Antibody Fv designs against a UspA family protein

The target was a nucleotide-binding universal stress protein of the UspA family, from Pseudomonadota.

Target sequence (residues unprefixed below): MFRNILLPVNLTEGPHSPRALEAALEYARRDGAHLYVLEVLPDYGLPVVASFFPPEARAAAVRETEQQLADFVRRHVPEGVAVTAVVREGRPYEQILEEAGRHRIDLIVIPSRHMGTMEGFLLGSTAEKVVRHARCSVLVVRD

Starting Fv (heavy chain H: and light chain L:, each numbered sequentially): VH: EVQLVESGGGLVQPGGSLRLSCAASGFNIKYAFMNWVRQAPGKGLEWVGFIFSKDYEDTTEYSTSVKGRFTISRDNSKNTLYLQMNSLRAEDTAVYYCARFGDNGSLAFWGQGTLVTVSS VL: DIQMTQSPSSLSASVGDRVTITCRASSSISELHWYQQKPGKAPKLLIYDASDLLSGVPSRFSGSGSGTDYTLTISSLQPEDFATYYCQQAESLPFTFGQGTKLEIK

Modelled complex:
Amino acid sequence: MFRNILLPVNLTEGPHSPRALEAALEYARRDGAHLYVLEVLPDYGLPVVASFFPPEARAAAVRETEQQLADFVRRHVPEGVAVTAVVREGRPYEQILEEAGRHRIDLIVIPSRHMGTMEGFLLGSTAEKVVRHARCSVLVVRD
Amino acid sequence: EVQLVESGGGLVQPGGSLRLSCAASGFNIKYAFMNWVRQAPGKGLEWVGFIFSKDYEDTTEYSTSVKGRFTISRDNSKNTLYLQMNSLRAEDTAVYYCARFGDNGSLAFWGQGTLVTVSS
Amino acid sequence: DIQMTQSPSSLSASVGDRVTITCRASSSISELHWYQQKPGKAPKLLIYDASDLLSGVPSRFSGSGSGTDYTLTISSLQPEDFATYYCQQAESLPFTFGQGTKLEIK
């Protein structure tokens, strides 16, 4: 059913979401799909990030993140699953949507975290924007 | 869940010093952009400063009203943000909040605040 | 510094009323956020990116605008909406808030 699956991860927040990874792996194995694992190095939409950090310093941060992501994929993605690790910099939801277009992604698997002191359960702004704007199927995995 | 709990507020004399703490849980403070925002009694909100994530070398920035007197730092082993306040003035009297950016540059997560009173 | 000017500074209204609060930036900005604060409580994010409601915020809240002029609208005021509202820019340092709009029950 699915041919290209995008799994955004955030290795810098506490425990990664094992349920989202396991769901993405289940679909990848079942359908023989290509798994794209994306980490976004966030700038939080803050224009000041570019003014304080020139391109060379930002490229170094991206390379460090690429090493961390490669280690994550090696530890957690079984042999036999076709996988590509990708690091982007920017606003997470924008980079997720752009990456989905680059690889003709037909399923995005995205975790939804409960937001702390806010009343009731709230989707994070990334998940909400991805669901609203994606042109493909989105699986929101609640932890 | 994301939680932020400030502590260390109290009464201090002008010219004195005080260190505020913000204990974080539900995320790794090392990789977050963390903010201090204050509110004088009966007044509006004023951004005090922030610290960039470790990926951006923990760079700090401050409002002009506090620059040179206040220092933001974090202790990653305790998952705790600090605000060191020196040379305190009466106009620094406020409730001090720590806050974390959401995915979009908005302050999506706030602590409950801690009161600092600067009075002789 | 980008100054954020809210209008009005205070407003009295009845349950069921439509309320509009404006926020003007002293120079063009790309992102604006709205917060609600009740007495004795921390501010609470309502609207991000000018018009996007945070999950769990009632649909009676809406935001619009771009450039220098932004608006928060409450379409049918409820008792729990009486609070102080702040706009905030994160375009450039220092990050700045509007002076606030206090919304009181008539």

All structures and binding outcomes here are computed predictions, with no experimental measurements behind them.

The first design made the swap H:D55→H in CDR-H2, where the aspartate lay against the target's L41. The predicted effect on binding, judged against the starting Fv, was neutral. The histidine kept L41 and reached A61 as the pose shifted, while L:Y48 came off K129, so gains and losses may have cancelled. The starting Fv stayed the best design so far.

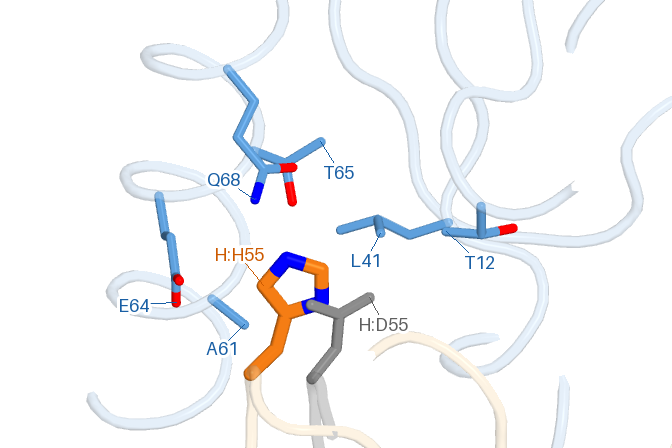
H:D55→H near L41 and A61, with the old side chain in gray, the new one in orange and target residues in blue. Only one of the repeated predictions is pictured each time, with dashes for its possible hydrogen bonds; the discussion ignores those that don't recur across predictions.

The next design was H:A32→L/H:F33→Y/H:F109→L. In CDR-H1, H:A32 grazed Y44 and H:F33 rested on Y44, L46 and V49, while H:F109 in CDR-H3 touched M115. With these swaps, predicted binding came out far weaker than for the starting Fv. No reliable pose emerged, leaving no contacts to explain the drop. Extra bulk and a hydroxyl beside a nonpolar patch were possible causes.

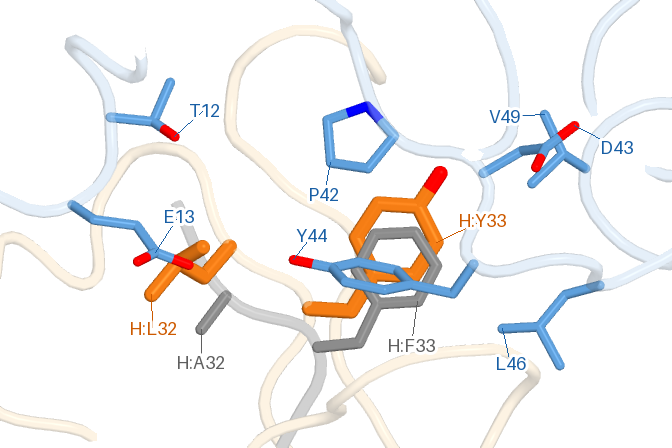
H:F33→Y/H:A32→L with Y44, L46 and V49.

H:F52→I/L:L54→M/L:L93→I changed three nonpolar residues. H:F52 sat on V49 and F53, L:L54 on M118, and L:L93 on V48 and the target's F52. This binder was predicted to underperform the starting Fv. H:I52 kept only F53, L:I93 kept only V48, and the methionine found no stable partner. Thinner hydrophobic packing was a plausible cause, though no single swap could be blamed.

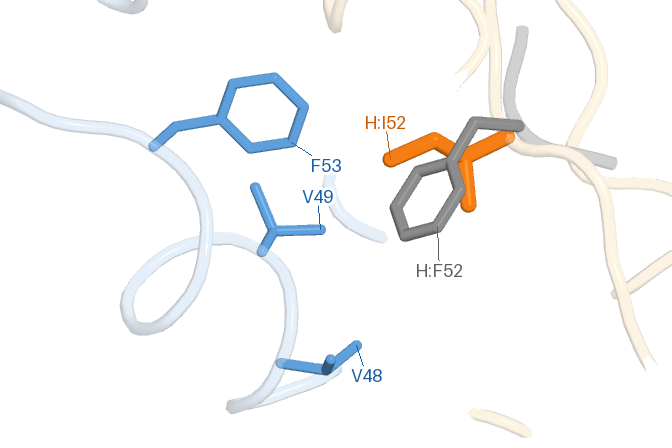
H:F52→I with V48, V49 and F53.

In H:N28→D/L:D52→E/L:S92→G, the main contact involved was the salt bridge from L:D52 in CDR-L2 to K129. H:N28 only brushed T12, and L:S92 brushed V48. The swaps left the modelled binder about as sticky toward the target as before. Glutamate preserved the salt bridge and the other two positions remained marginal, which probably explained the tie. The swaps were not kept.

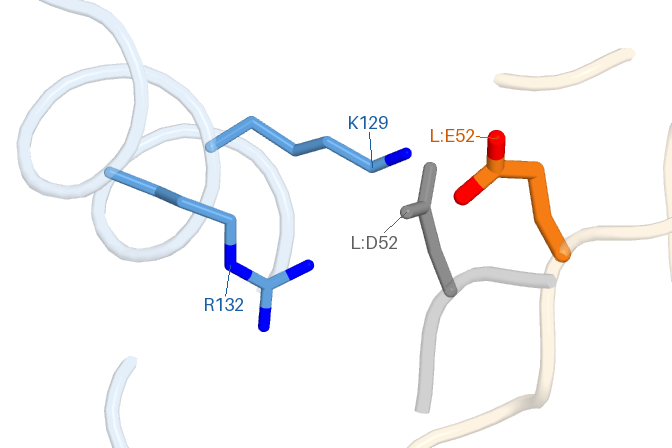
L:D52→E with K129 and R132.

H:D55→H/H:E57→K/H:F101→I revisited the position beside L41. H:E57 had no lasting contact, and H:F101 in CDR-H3 lay on Y44 and L46. Against the starting Fv, this variant was predicted to bind tighter, and it became the best design so far. The new residues had the same partners as the old, but H:F33 gained D43, and H:F52 gained V48 and the target's F52. Since H:D55→H alone had been neutral, the gain probably needed at least one of the other swaps. Isoleucine may have let its neighbors settle closer, or removing negative charge may have helped near D43 and E89.

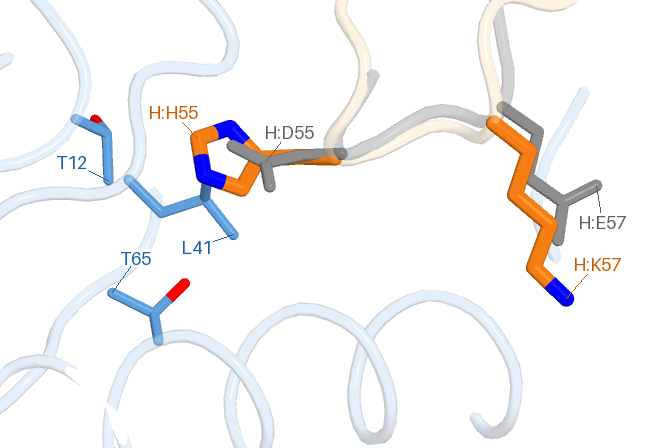
H:D55→H/H:E57→K with T12, L41 and T65.

Built on that design, H:A108→E/L:A90→L/L:F95→W enlarged three residues. H:A108 made no regular contact, while in CDR-L3, L:A90 skimmed L46 and P47, and L:F95 now only skimmed L46 and V48. The computed effect on binding, judged against the best design so far, was an improvement. Leucine packed against L46 and tryptophan against L46 and V48, whereas glutamate merely grazed S125. H:F33 and H:F50 also met V48, although H:F33 gave up D43 and V49. The larger light-chain residues likely filled space around this hydrophobic stretch. All three swaps were carried forward.

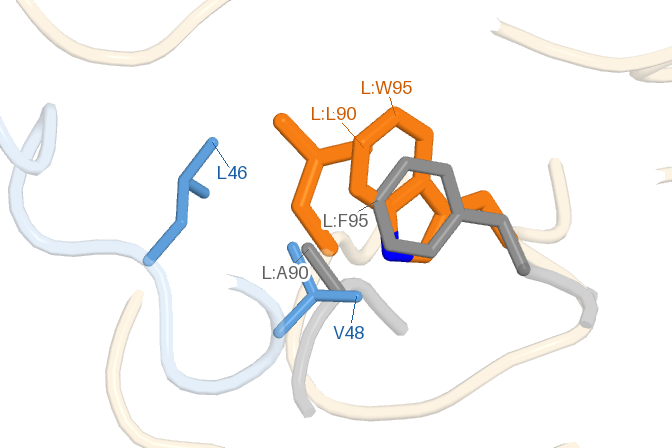
L:F95→W/L:A90→L with L46 and V48.

Next came H:Y31→H/H:Y56→I/H:D103→Y. H:Y31 leaned on T12, and H:Y56 covered V49 and F53 while hydrogen-bonding to the P42 backbone. H:D103 touched P92 and hydrogen-bonded to T126, close to the like charge of E13. With these swaps, predicted binding came out weaker than for the best design so far. H:H31 added a hydrogen bond to the T12 backbone, and H:Y103 bonded to N10 and E13 and lay on P42, Y44 and P92. However, the T126 bond disappeared, as did one from H:N104 to S125, and H:I56 held only F53. The lost contacts apparently mattered more than the new ones.

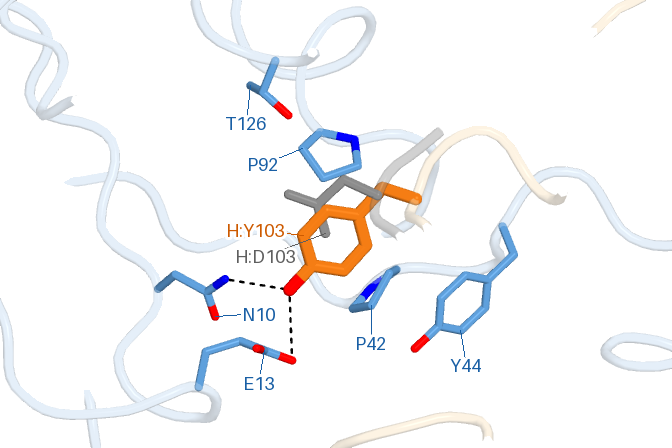
H:D103→Y with N10, E13, Y44, P92 and T126.

H:F33→M/H:G105→E/L:Y48→E replaced two aromatics and a glycine. H:F33 spanned Y44, L46 and V48, H:G105 in CDR-H3 lightly touched Y44 and L46, and the framework residue L:Y48 lay on S125 and K129. This binder was expected to underperform the best design so far. H:E105 formed a salt bridge with R91 and L:E48 one with K129, but H:E105 also sat near the acidic D43, and methionine retained only Y44. The added charge pairs seemingly could not repay the lost aromatic packing.

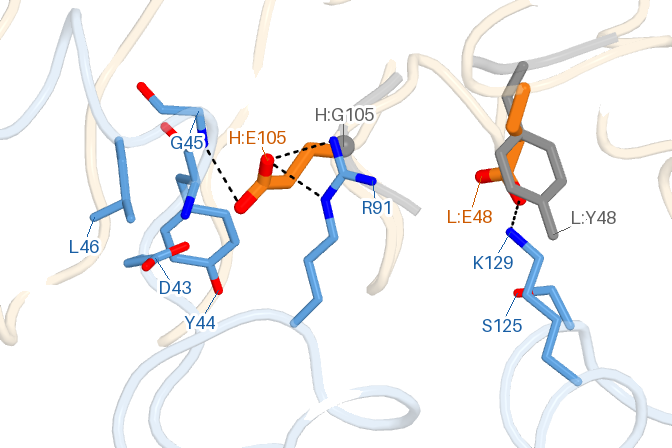
H:G105→E/L:Y48→E with D43, G45, R91 and K129.

In H:F27→L/H:Y56→I/H:I101→P, the old residues were H:F27 at the fringe of E13, H:Y56 on P42, V49 and F53, and H:I101 on Y44 and L46. The swaps rendered the modelled binder far less sticky than the best design so far. H:L27 remained peripheral, H:I56 again kept only F53, and proline lost L46. H:F33, H:F50 and H:F52 all came away from V48, suggesting that the hydrophobic center had loosened, perhaps because proline constrained CDR-H3.

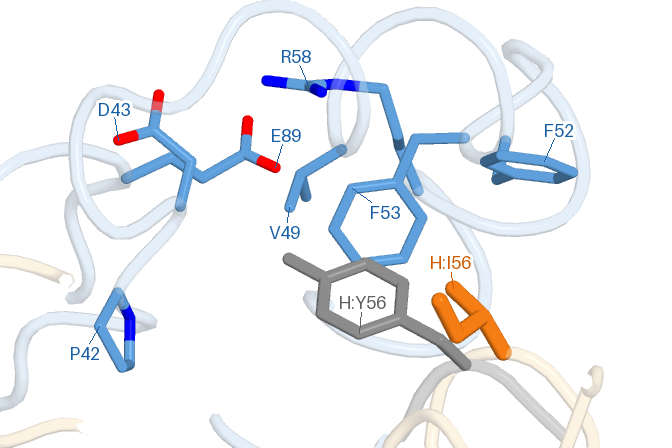
H:Y56→I with P42, V49, F53 and E89.

H:G26→Y/H:F27→Y/H:D103→L altered a glycine with no settled contact, the phenylalanine grazing E13, and the aspartate bonded to T126. Against the best design so far, the variant was predicted to bind far more weakly. H:Y26 found no partner, H:Y27 met E13, and leucine packed on E13, P42 and P92. The hydrogen bonds to T126 and S125 were both lost, so nonpolar bulk seemed a poor substitute for the aspartate, although the CDR-H1 swaps may also have hurt.

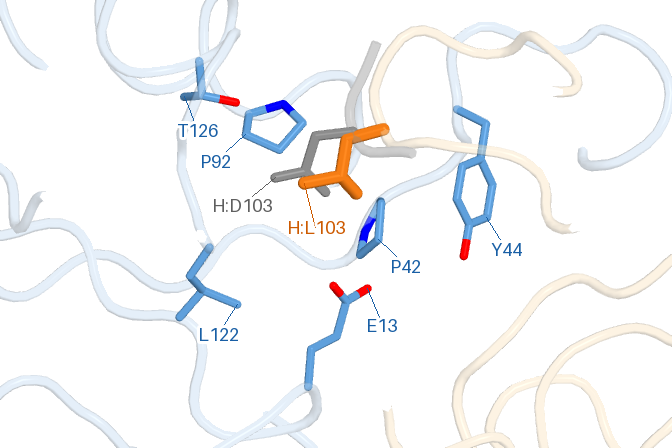
H:D103→L with E13, P42, P92 and T126.

H:F33→V/H:R100→H/L:D52→Q changed the ring over Y44, L46 and V48, along with the residues forming salt bridges to E13 and K129. The predicted effect on binding, judged against the best design so far, was a large reduction. Valine kept Y44 and L46 but not V48, and neither histidine nor glutamine held a contact. The pose shifted, and H:F52 and H:E61 left the target's F52. Losing charge pairs and central bulk together probably unseated the binder.

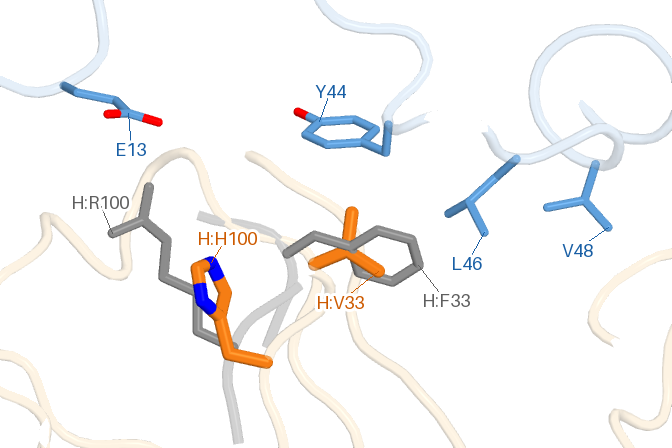
H:F33→V/H:R100→H with E13, Y44, L46 and V48.

In H:Y31→T/L:S55→Y/L:L90→V, the tyrosine had rested on T12, the CDR-L2 serine had hydrogen-bonded to the L123 backbone, and the leucine had touched L46. With these swaps, computed binding came out weaker than for the best design so far. Threonine reached T12 and E13, valine kept L46, and L:Y55 spread over L122, L123 and E128. The hydrogen bonds to L123 and from H:N104 to S125 vanished, which may have outweighed the broader packing.

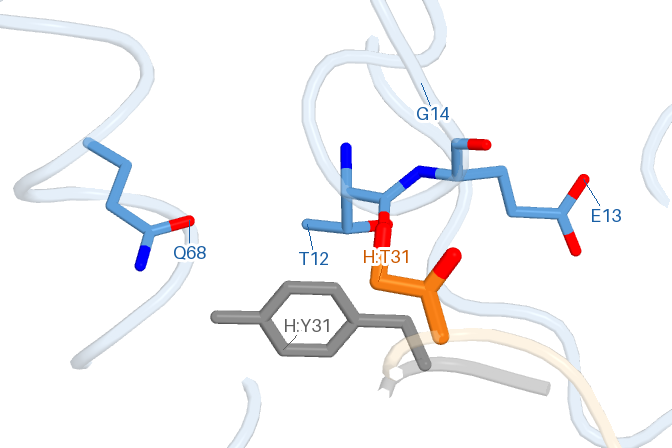
H:Y31→T with T12 and E13.

H:F33→L/H:D103→N/L:S55→K replaced the ring on Y44, L46 and V48 and the hydrogen-bond partners of T126 and L123. This binder was predicted to fall far short of the best design so far. Leucine held only Y44, asparagine only P92, and lysine lay against E128. The bonds to T126, L123 and S125 were all gone. Asparagine removed the like charge near E13 but did not keep the T126 bond, hinting that the carboxylate itself was useful.

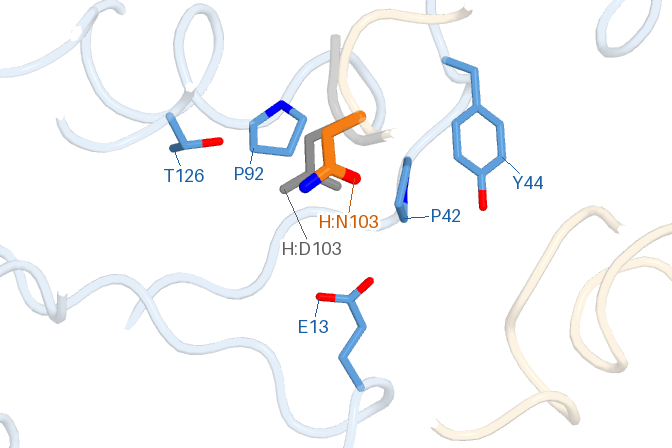
H:D103→N with E13, P92 and T126.

H:F33→M/H:D103→V/L:L90→W changed the same two heavy-chain residues, plus the leucine on L46. The swaps made the modelled binder far less sticky than the best design so far. Methionine again kept only Y44, and valine only P92. Tryptophan lost L46 and just brushed Y44 and G45, while H:F50 and L:L93 came off V48. The indole was probably too large for a space that had accommodated leucine and valine.

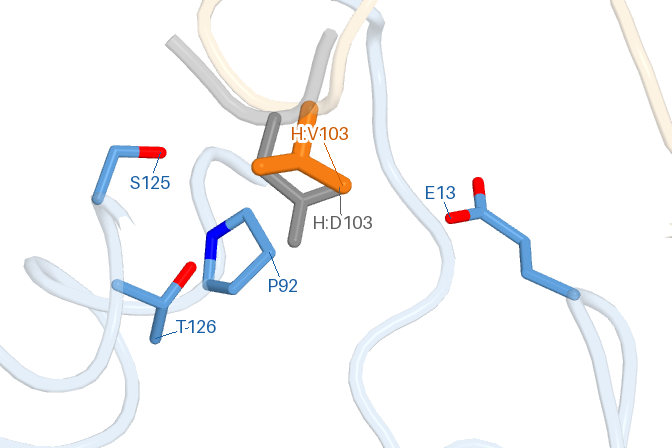
H:D103→V with P92 and T126.

In H:Y31→I/H:H55→Y/H:Y56→K, H:Y31 had touched T12, H:H55 had touched T12 and L41, and H:Y56 had linked P42, V49 and F53. Against the best design so far, the variant was expected to bind more weakly. Isoleucine met T12 and E13, H:Y55 lost L41, and lysine kept only F53. Like isoleucine before it, lysine at H:56 reproduced neither the tyrosine's hydrogen bond nor its packing on V49, a likely part of the decline.

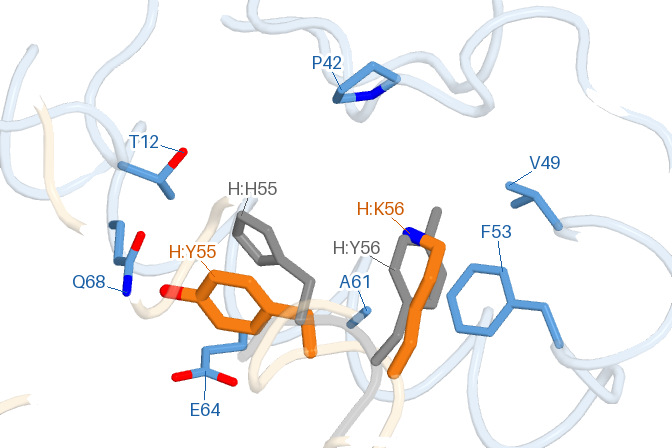
H:H55→Y/H:Y56→K with T12, P42, V49 and F53.

The single swap H:F52→L replaced a CDR-H2 ring that contacted the target's V48, V49, F52 and F53. Its predicted effect on binding, judged against the best design so far, was an improvement, and it was kept. Leucine only grazed F53, and H:R100 lost its salt bridge to E13, so the contacts did not readily explain the gain. The smaller residue may have let its neighbors settle: H:F33 traded V48 for V49, H:Y56 reached D43, and H:K57 reached F53. Isoleucine here had been part of a weaker design, but with other swaps and in an earlier background.

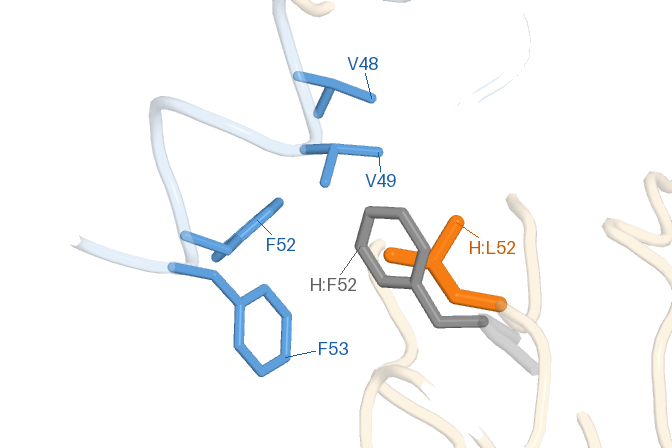
H:F52→L with V48, V49, F52 and F53.

The best design overall carried H:F52→L/H:D55→H/H:E57→K/H:F101→I/H:A108→E/L:A90→L/L:F95→W. It was predicted to bind far better than the starting Fv, with a confidently modelled interface.

Final Fv: VH: EVQLVESGGGLVQPGGSLRLSCAASGFNIKYAFMNWVRQAPGKGLEWVGFILSKHYKDTTEYSTSVKGRFTISRDNSKNTLYLQMNSLRAEDTAVYYCARIGDNGSLEFWGQGTLVTVSS VL: DIQMTQSPSSLSASVGDRVTITCRASSSISELHWYQQKPGKAPKLLIYDASDLLSGVPSRFSGSGSGTDYTLTISSLQPEDFATYYCQQLESLPWTFGQGTKLEIK

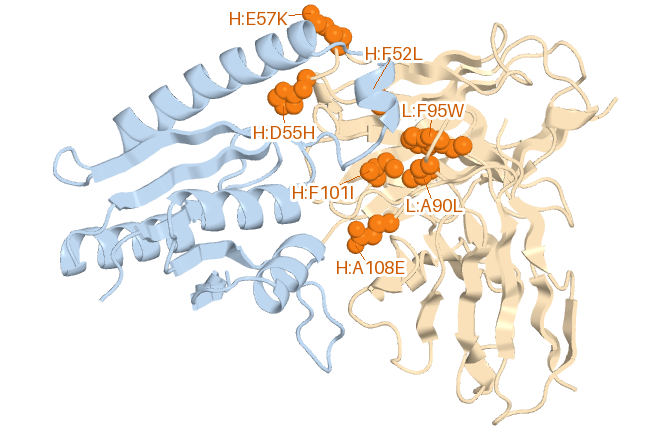
The final complex, with the target in pale blue, the binder in pale orange and side chains that differ from the start as orange spheres.

Overall, the predictions favored fitted hydrophobic packing over the target's Y44, L46, V48, V49, F52 and F53. That meant phenylalanine at H:33 and H:50, tyrosine at H:56, isoleucine at H:101, leucine at L:90 and L:93, and tryptophan at L:95. Leucine was preferred to phenylalanine at H:52, the only gain traced to a single swap. Around this patch, they favored acidic residues at L:31, L:49 and L:52 facing R91 and K129, H:D103 and H:N104 hydrogen-bonding to T126 and S125, and H:Y31 on T12.

The predictions argued against replacing H:Y31, H:F33, H:Y56 or H:D103, since every design that did so fared worse, though always alongside other swaps. With the same caveat, they disfavored proline at H:101, tryptophan at L:90, larger residues at L:55, and trading aromatic packing for extra salt bridges.